Engineer: How does this 88-residue minibinder sit on its target, a nucleoside 2-deoxyribosyltransferase from Pseudomonadota?

Target: MKTVYLAGPEVFLPDAIAVGAAKKDICARHGLTGLFPLDNVLDLAGLSPPEAGRAIFRANIALMRAADMVIANLTPFRGPGCDPGTAFEVGFMHALGKPVFAYANTALGHADRVAAFCGGTLERRADGRLIDREGLEVEDFGLIDNLMLDGAALDSGGFVSGPVDPTRRFTDLSLFMRCVEMAADAGQPR

Starting design: SEEDELIKELREFAENRNTDKDKFSSLMKRASKEAKKGNPRFKEEFEKFMRLYLNGGAASYFHKYNLLSFGKKYLGLDVSDDFFRKRR

Modelled complex:
């Protein structure tokens, strides 16, 4: 049975444990084993917060090395981009030659999210570049997120996105299920 | 006893919705020593603390990860979502 590292900001949710369980259940119904970071077993007793953070980092590295693939929730988190920890995990799995399946619970592309974050429309100069209110060029390749993340997913497992109810931005699992279906189909012999 | 004092401090930490990470780390270190003694009463009382604190809204990612790992490593707990749900 193939294993799937479940990357995303869900560990920060009030309902993190329940959402992790729902993701693992979806994986199991499709013949996959989901690896959720909160399921790891560590000895954190007595560690300071920085020491615990490093121990968790090392444990998540070990989970990713053991996993066959990653499904990454790249839904915008605390800004126009995804969770930076999840971005790291995508890069790590890509470097190991493992397929990356990604999803984002948003209808907006990258440039539109930067515009919304900046409070309005970006400046488009005569040469076609988009410029934010600080004078910085905004990446405009028609991709869902940063080209490094889109590239890692599109060159392997795939990247799906679409609108969801805003109250369920991090808890809507419909696009996650599509990633699980794609991952399960990719493992089927011909 | 050291066990009784720790159980009281854990209960108070949860009841007060305390988020102090340094105090929490100290309590968990003391808890690991008590858990190693194998006293069933301590296991039962720590499980009560876990349910209270994890469901009370004060637990951050740091607290959740720490407690779930502790329960699995020291108390042999199943950490499924059923552990934290009210049973009928």
């Amino acid at each position: 049975m193939k294993t799937v590292y479940l990357a995303g900001p869900e560990v920060f949710l009030p309902d993190a444990i329940a959402v992790g369980a729902a993701k693992k259940d979806i994986c199991a119904r499709h013949g996959l084993t989901g690896l959720f970071p909160l399921d790891n077993v560590l000895d954190l007793a007595g560690l300071s917060p920085p020491e615990a953070g490093r121990a968790i980092f090392r444990a998540n590295i070990a989970l990713m090395r053991a996993a066959d693939m990653v499904i990454a929730n790249l839904t915008p988190f605390r800004g126009p981009g995804c969770d930076p920890g999840t971005a790291f995990e995508v890069g790590f799995m890509h470097a190991l030659g493992k397929p990356v399946f990604a999803y984002a619970n948003t209808a907006l592309g990258h440039a539109d999210r930067v515009a919304a974050f900046c409070g309005g429309t970006l400046e488009r100069r005569a040469d076609g570049r988009l410029i934010d209110r600080e004078g910085l060029e905004v990446e405009d390749f028609g991709l869902i997120d940063n080209l490094m993340l889109d590239g890692a997913a599109l060159d392997s497992g795939g990247f799906v996105s679409g609108p969801v109810d805003p109250t369920r931005r991090f808890t809507d699992l419909s696009l996650f299920m599509r990633c699980v279906e794609m991952a399960a189909d990719a493992g089927q012999p011909r | 006893s050291e066990e009784d004092e720790l159980i009281k401090e854990l209960r108070e930490f949860a009841e007060n919705r305390n988020t102090d990470k340094d105090k929490f780390s100290s309590l968990m270190k003391r808890a690991s020593k008590e858990a190693k003694k194998g006293n069933p009463r301590f296991k039962e009382e720590f499980e009560k603390f876990m349910r209270l604190y994890l469901n009370g809204g004060a637990a951050s990612y740091f607290h959740k990860y720490n407690l779930l790992s502790f329960g699995k490593k020291y108390l042999g707990l199943d950490v499924s979502d059923d552990f934290f749900r009210k049973r009928r």

Analyst: Its fourth helix lies along target residues 37 to 44, which offer both leucine side chains and exposed backbone. Its second helix meets the target's Ala45 to Pro49. Every structure and effect discussed here is predicted, and nothing comes from measurement.

Engineer: What does K72L+K73R do? Binder Lys72 hydrogen-bonds to the backbone of target Leu38, Asp39 and Asn40, while Lys73 touches target Asp43.

Analyst: The pair is expected to reduce affinity, so the start remains the baseline. Arg73 forms a salt bridge with target Asp43, but Leu72 touches only target Val41, and binder Ser69 loses its hydrogen bonds. Leucine's inability to bond as lysine does may be responsible, though neither replacement is isolated.

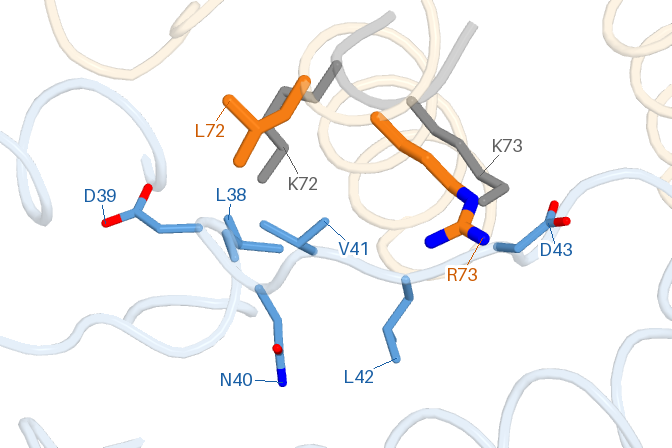
K72L+K73R beside target Leu38 to Asp43, with old side chains gray, new ones orange and target residues blue. Only one of the repeated predictions is pictured each time, with dashes for its possible hydrogen bonds; a bond that most other predictions lack is treated as absent in the text.

Engineer: And F62S? Binder Phe62 rests against target Pro49 and Ala52.

Analyst: Predicted binding is much weaker. No reliable placement emerges, but serine is probably too small and polar to cover that nonpolar patch.

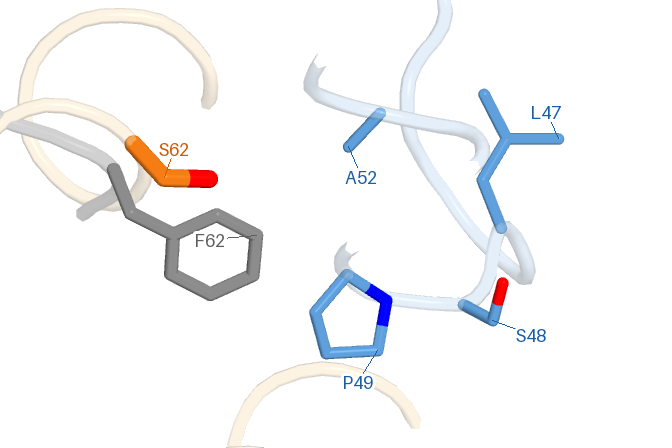
F62S with target Leu47, Ser48, Pro49 and Ala52.

Engineer: What about M28L+Y65F? Binder Met28 touches target Ala45. Tyr65 bonds to the target's Pro37 backbone and lies among its Leu38, Asn40, Leu42, Leu44 and Ile56.

Analyst: Predicted binding is essentially unchanged, and the baseline stays. Both new residues keep the old packing, with only the hydroxyl's bond missing. That bond looks dispensable, unless the replacements offset each other.

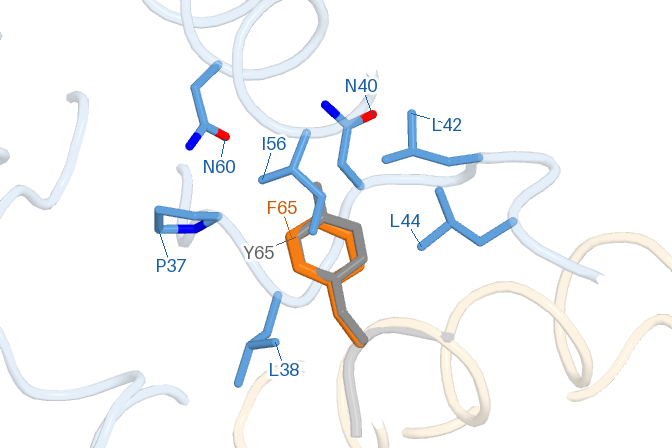
Y65F among target Pro37, Leu38, Leu42, Leu44 and Ile56.

Engineer: Then Y65I+D81E? It changes the same tyrosine, plus binder Asp81, a loop residue grazing target Ile17, Ala18 and Ala21.

Analyst: This design outperforms in silico and becomes the baseline. Ile65 contacts just Leu38, Leu44 and Ile56 on the target, Glu81 has no lasting partner, and binder Lys72 loses bonds to target Leu38 and Asn40. A compact hydrophobic residue may suit that aliphatic patch, but the contacts don't explain the gain, and neither replacement can take sole credit.

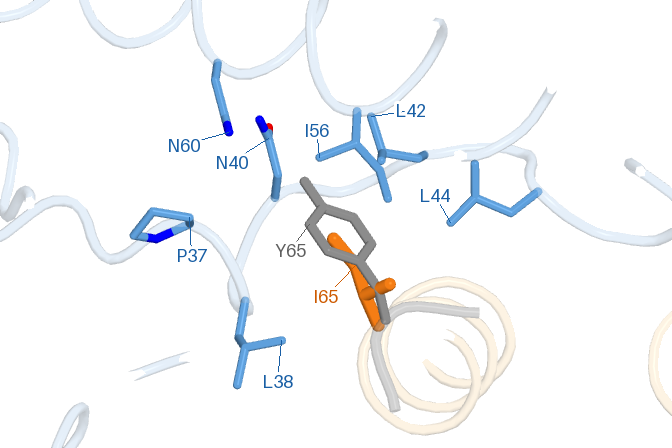
Y65I among target Pro37, Leu38, Leu42, Leu44 and Ile56.

Engineer: How does S69V fare? Binder Ser69 hydrogen-bonds to the target backbone at Asn40 and Leu42.

Analyst: It is expected to reduce affinity sharply, and the binding geometry is uncertain. Valine has no hydroxyl, so it would presumably cover those backbone groups without satisfying them.

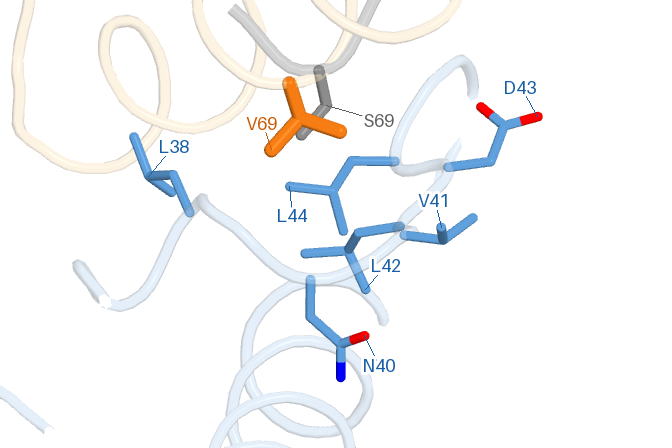
S69V near target Asn40, Val41, Leu42 and Leu44.

Engineer: What of D22N+N66S? Binder Asp22 brushes target Pro49, and Asn66 leans on target Leu44.

Analyst: The design underperforms in silico. Asn22 settles against Pro49, while Ser66 hardly reaches Leu44. Despite some gains elsewhere, binder Phe62, Ile65 and Phe70 lose target Pro49, Leu44 and Ala45, respectively. Looser packing along the fourth helix is a plausible cause, though either replacement could contribute.

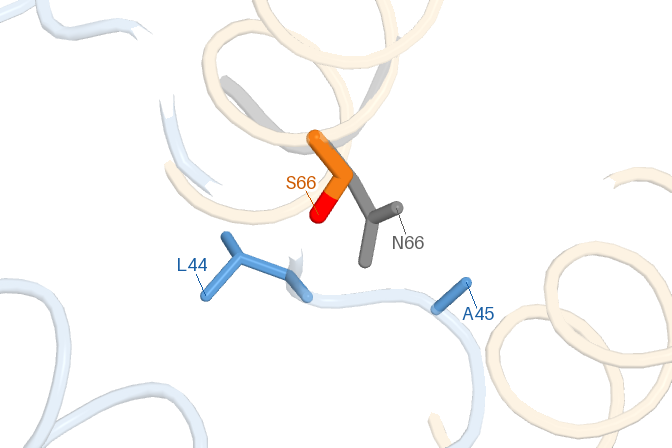
N66S beside target Leu44 and Ala45.

Engineer: And S69N, at the serine that bonds to target Asn40 and Leu42?

Analyst: Predicted binding is stronger, so this joins the baseline. Asn69 keeps the Leu42 bond and adds contact with target Leu44. Binder Tyr61 and Asn66 gain bonds to the backbone of target Val11 and Leu44, and Phe62 reaches target Ser48, although binder Lys64 loses its bonds. The amide probably preserves serine's polar role while filling more space.

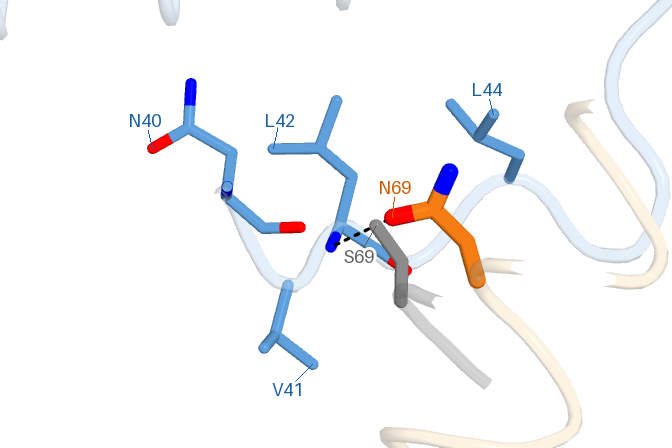
S69N with target Asn40, Val41, Leu42 and Leu44.

Engineer: What happens with D22Y? Binder Asp22, on the second helix, now has no consistent target contact.

Analyst: It is expected to reduce affinity. Tyr22 lies against target Ser48 and Pro49. Binder Lys64 recovers its bonds, but the contacts just gained by Tyr61, Phe62 and Asn66 disappear. The ring may compete with Phe62 and shift the binder.

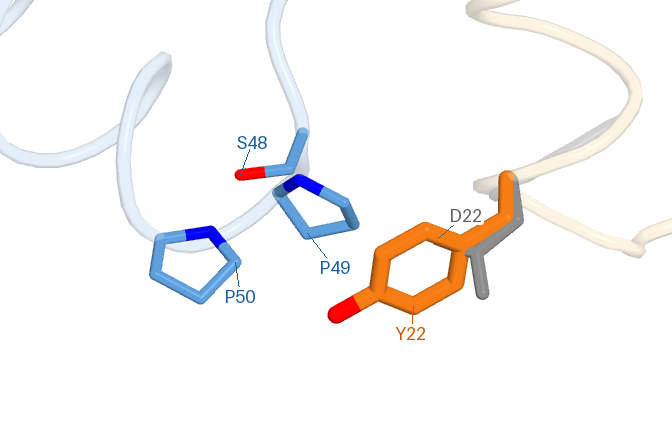
D22Y near target Ser48, Pro49 and Pro50, with the old binder overlaid on the new pose.

Engineer: And K72R? In this baseline, binder Lys72 again bonds to the backbone of target Leu38 and Asn40, and touches Val41.

Analyst: Predicted binding is far weaker. Arg72 keeps both bonds and trades Val41 for target Asp39, but binder Tyr61, Phe62 and Asn66 lose the same contacts as with D22Y. Accommodating the broader guanidinium group may displace the helix.

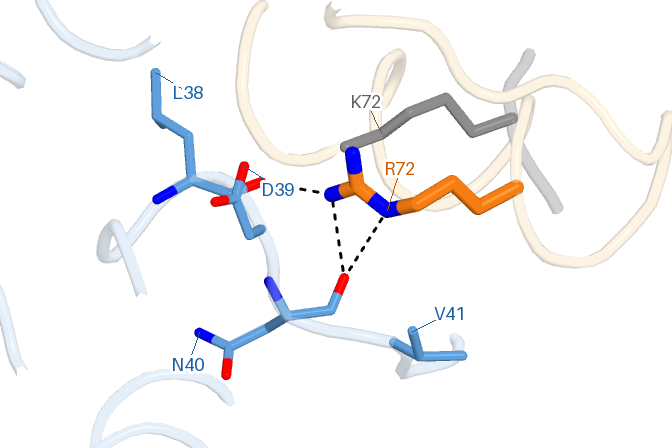
K72R beside target Leu38, Asp39, Asn40 and Val41.

Engineer: What about M28L alone, where the binder's second helix meets target Ala45?

Analyst: It is expected to enhance affinity and is carried into the baseline. Leu28 still touches Ala45. Farther away, binder Phe84 gains target Ala16, and Arg85 makes a backbone-to-backbone bond with target Pro14. The less flexible leucine might steady the binder, though its own contact doesn't explain the gain.

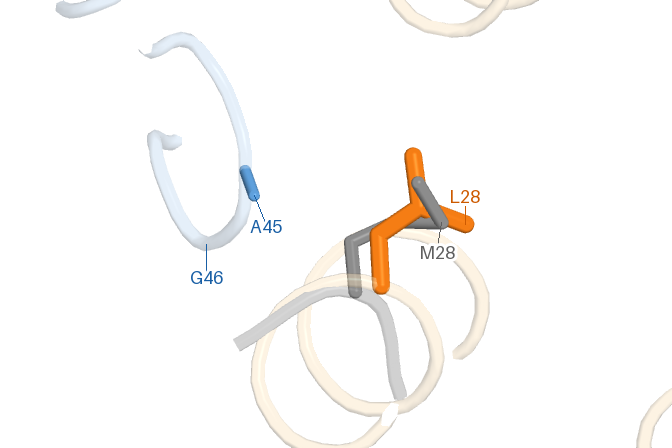
M28L next to target Ala45 and Gly46.

Engineer: How does K72R do on this baseline? Binder Lys72 still engages target Leu38, Asn40 and Val41.

Analyst: It underperforms heavily in silico. Arg72 retains those contacts and even adds a salt bridge to target Asp39. However, binder Tyr61 loses its bond to target Val11, Phe62 leaves target Ser48, and Asn69 leaves target Leu44. An extra charge pair apparently cannot repay that rearrangement.

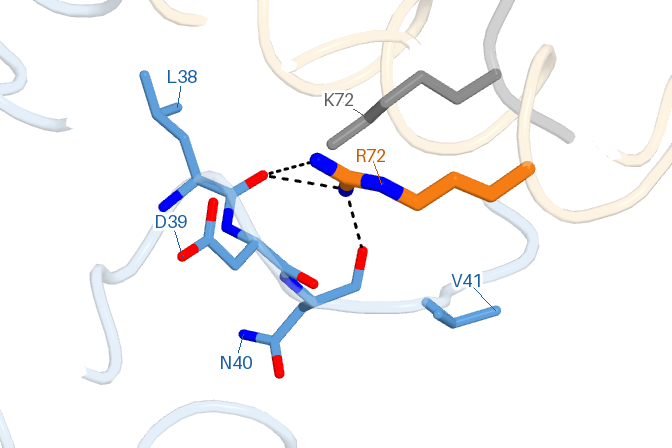
K72R with target residues Leu38 to Val41.

Engineer: And K72R+R85K? Besides that lysine, it changes binder Arg85, a loop residue that bonds to target Pro14 and forms a salt bridge with Asp15.

Analyst: Again, predicted binding is much weaker. Arg72 keeps the backbone bonds, the same losses recur along the helix, and Lys85 finds no stable partner. Releasing the tail may hurt, but K72R alone already produces a large drop.

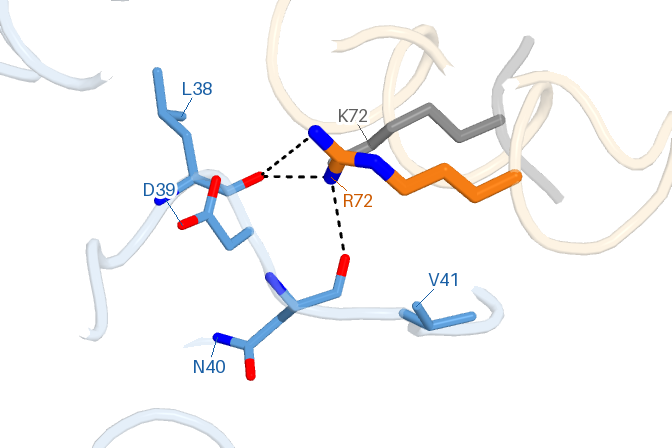
K72R facing target Leu38, Asp39, Asn40 and Val41.

Engineer: What does D22Y do with Leu28 present? Binder Asp22 still lacks a steady contact.

Analyst: It is expected to reduce affinity greatly. Tyr22 again covers target Ser48 and Pro49, while binder Phe62 loses Ser48, Tyr61 its hydrogen bond, and Asn69 its contact with target Leu44. The added bulk seems to disturb the wider fit.

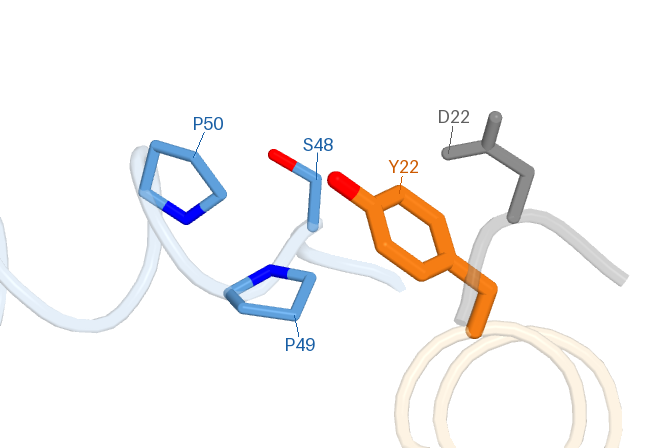
D22Y by target Ser48, Pro49 and Pro50, with the old binder superimposed on the new pose.

Engineer: How about I65L? Binder Ile65 currently sits against target Ile56.

Analyst: The design underperforms by a wide margin in silico, with no dependable structure to inspect. Since tyrosine and phenylalanine are accommodated in earlier designs, size is an unlikely explanation. Leucine's different branching may fit this baseline poorly.

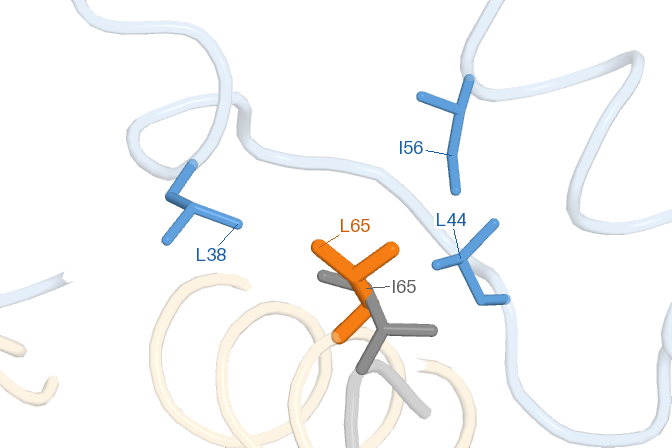
I65L among target Leu38, Leu44 and Ile56.

Engineer: And Y61S? Binder Tyr61 bonds to the target's Val11 backbone and touches its Phe12.

Analyst: Predicted binding is far weaker. Ser61 makes no persistent contact, and binder Glu81 and Phe84 lose packing too. Serine retains a hydroxyl but probably lacks the ring's reach and surface.

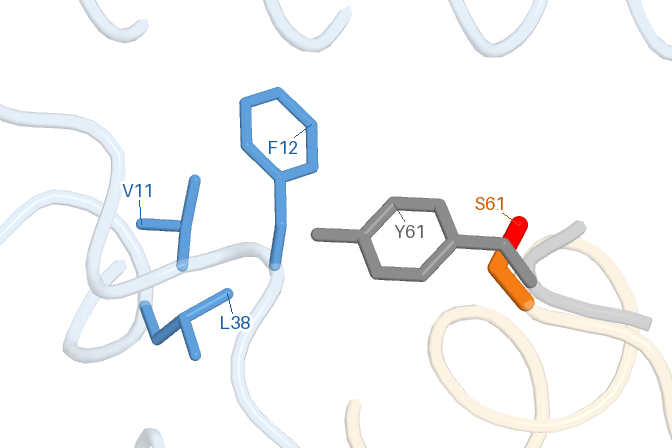
Y61S near target Val11, Phe12 and Leu38.

Engineer: What about K72T, at the lysine bonded to target Leu38 and Asn40?

Analyst: It is expected to reduce affinity substantially. The binder cannot be placed with confidence, but threonine is likely too short to reach that backbone, and it lacks the charge.

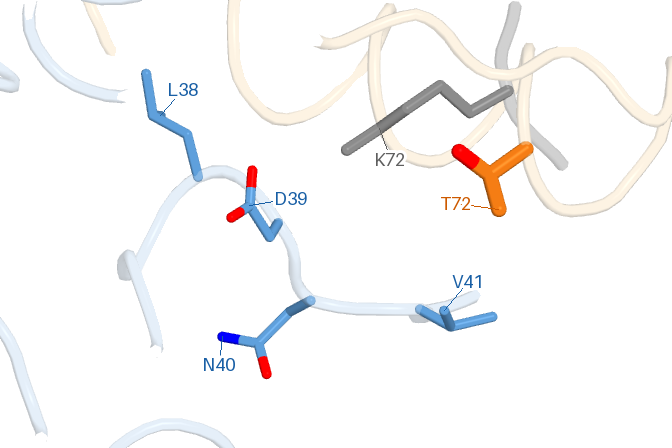
K72T alongside target Leu38, Asp39, Asn40 and Val41.

Engineer: Which design is best overall?

Analyst: The one carrying M28L+Y65I+S69N+D81E. Its predicted binding is much stronger than the start's, and its interface is modelled with confidence.

Final design: SEEDELIKELREFAENRNTDKDKFSSLLKRASKEAKKGNPRFKEEFEKFMRLYLNGGAASYFHKINLLNFGKKYLGLDVSEDFFRKRR

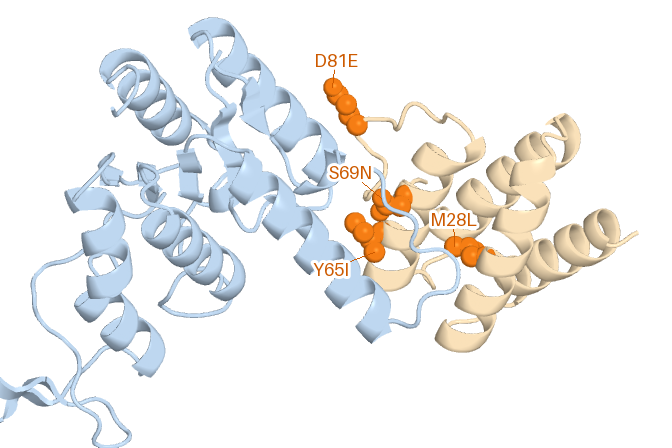
The whole final complex, with the target pale blue, the binder pale orange and side chains that differ from the start as orange spheres.

Engineer: So what does this target want from a binder?

Analyst: The predictions favor a helix that combines hydrophobic packing with hydrogen bonds to the target's exposed backbone. For packing, they favor aromatic binder residues, Tyr61 by target Val11 and Phe12, and Phe62 by target Pro49 and Ala52. They also favor Ile65 against target Ile56, though its gain appears only together with Glu81. For backbone bonds, they favor the amide of Asn69 at target Leu42 and the long, slender Lys72 at target Leu38 and Asn40. Binder Leu28 and the tail's Phe84 and Arg85 support the edges.

They disfavor serine at binder positions 61 or 62, leucine at 65, valine at 69, tyrosine at 22, and arginine or threonine at 72. Even a conservative replacement, or one that adds a contact, can lower predicted affinity, so each is best judged by what happens across the whole interface.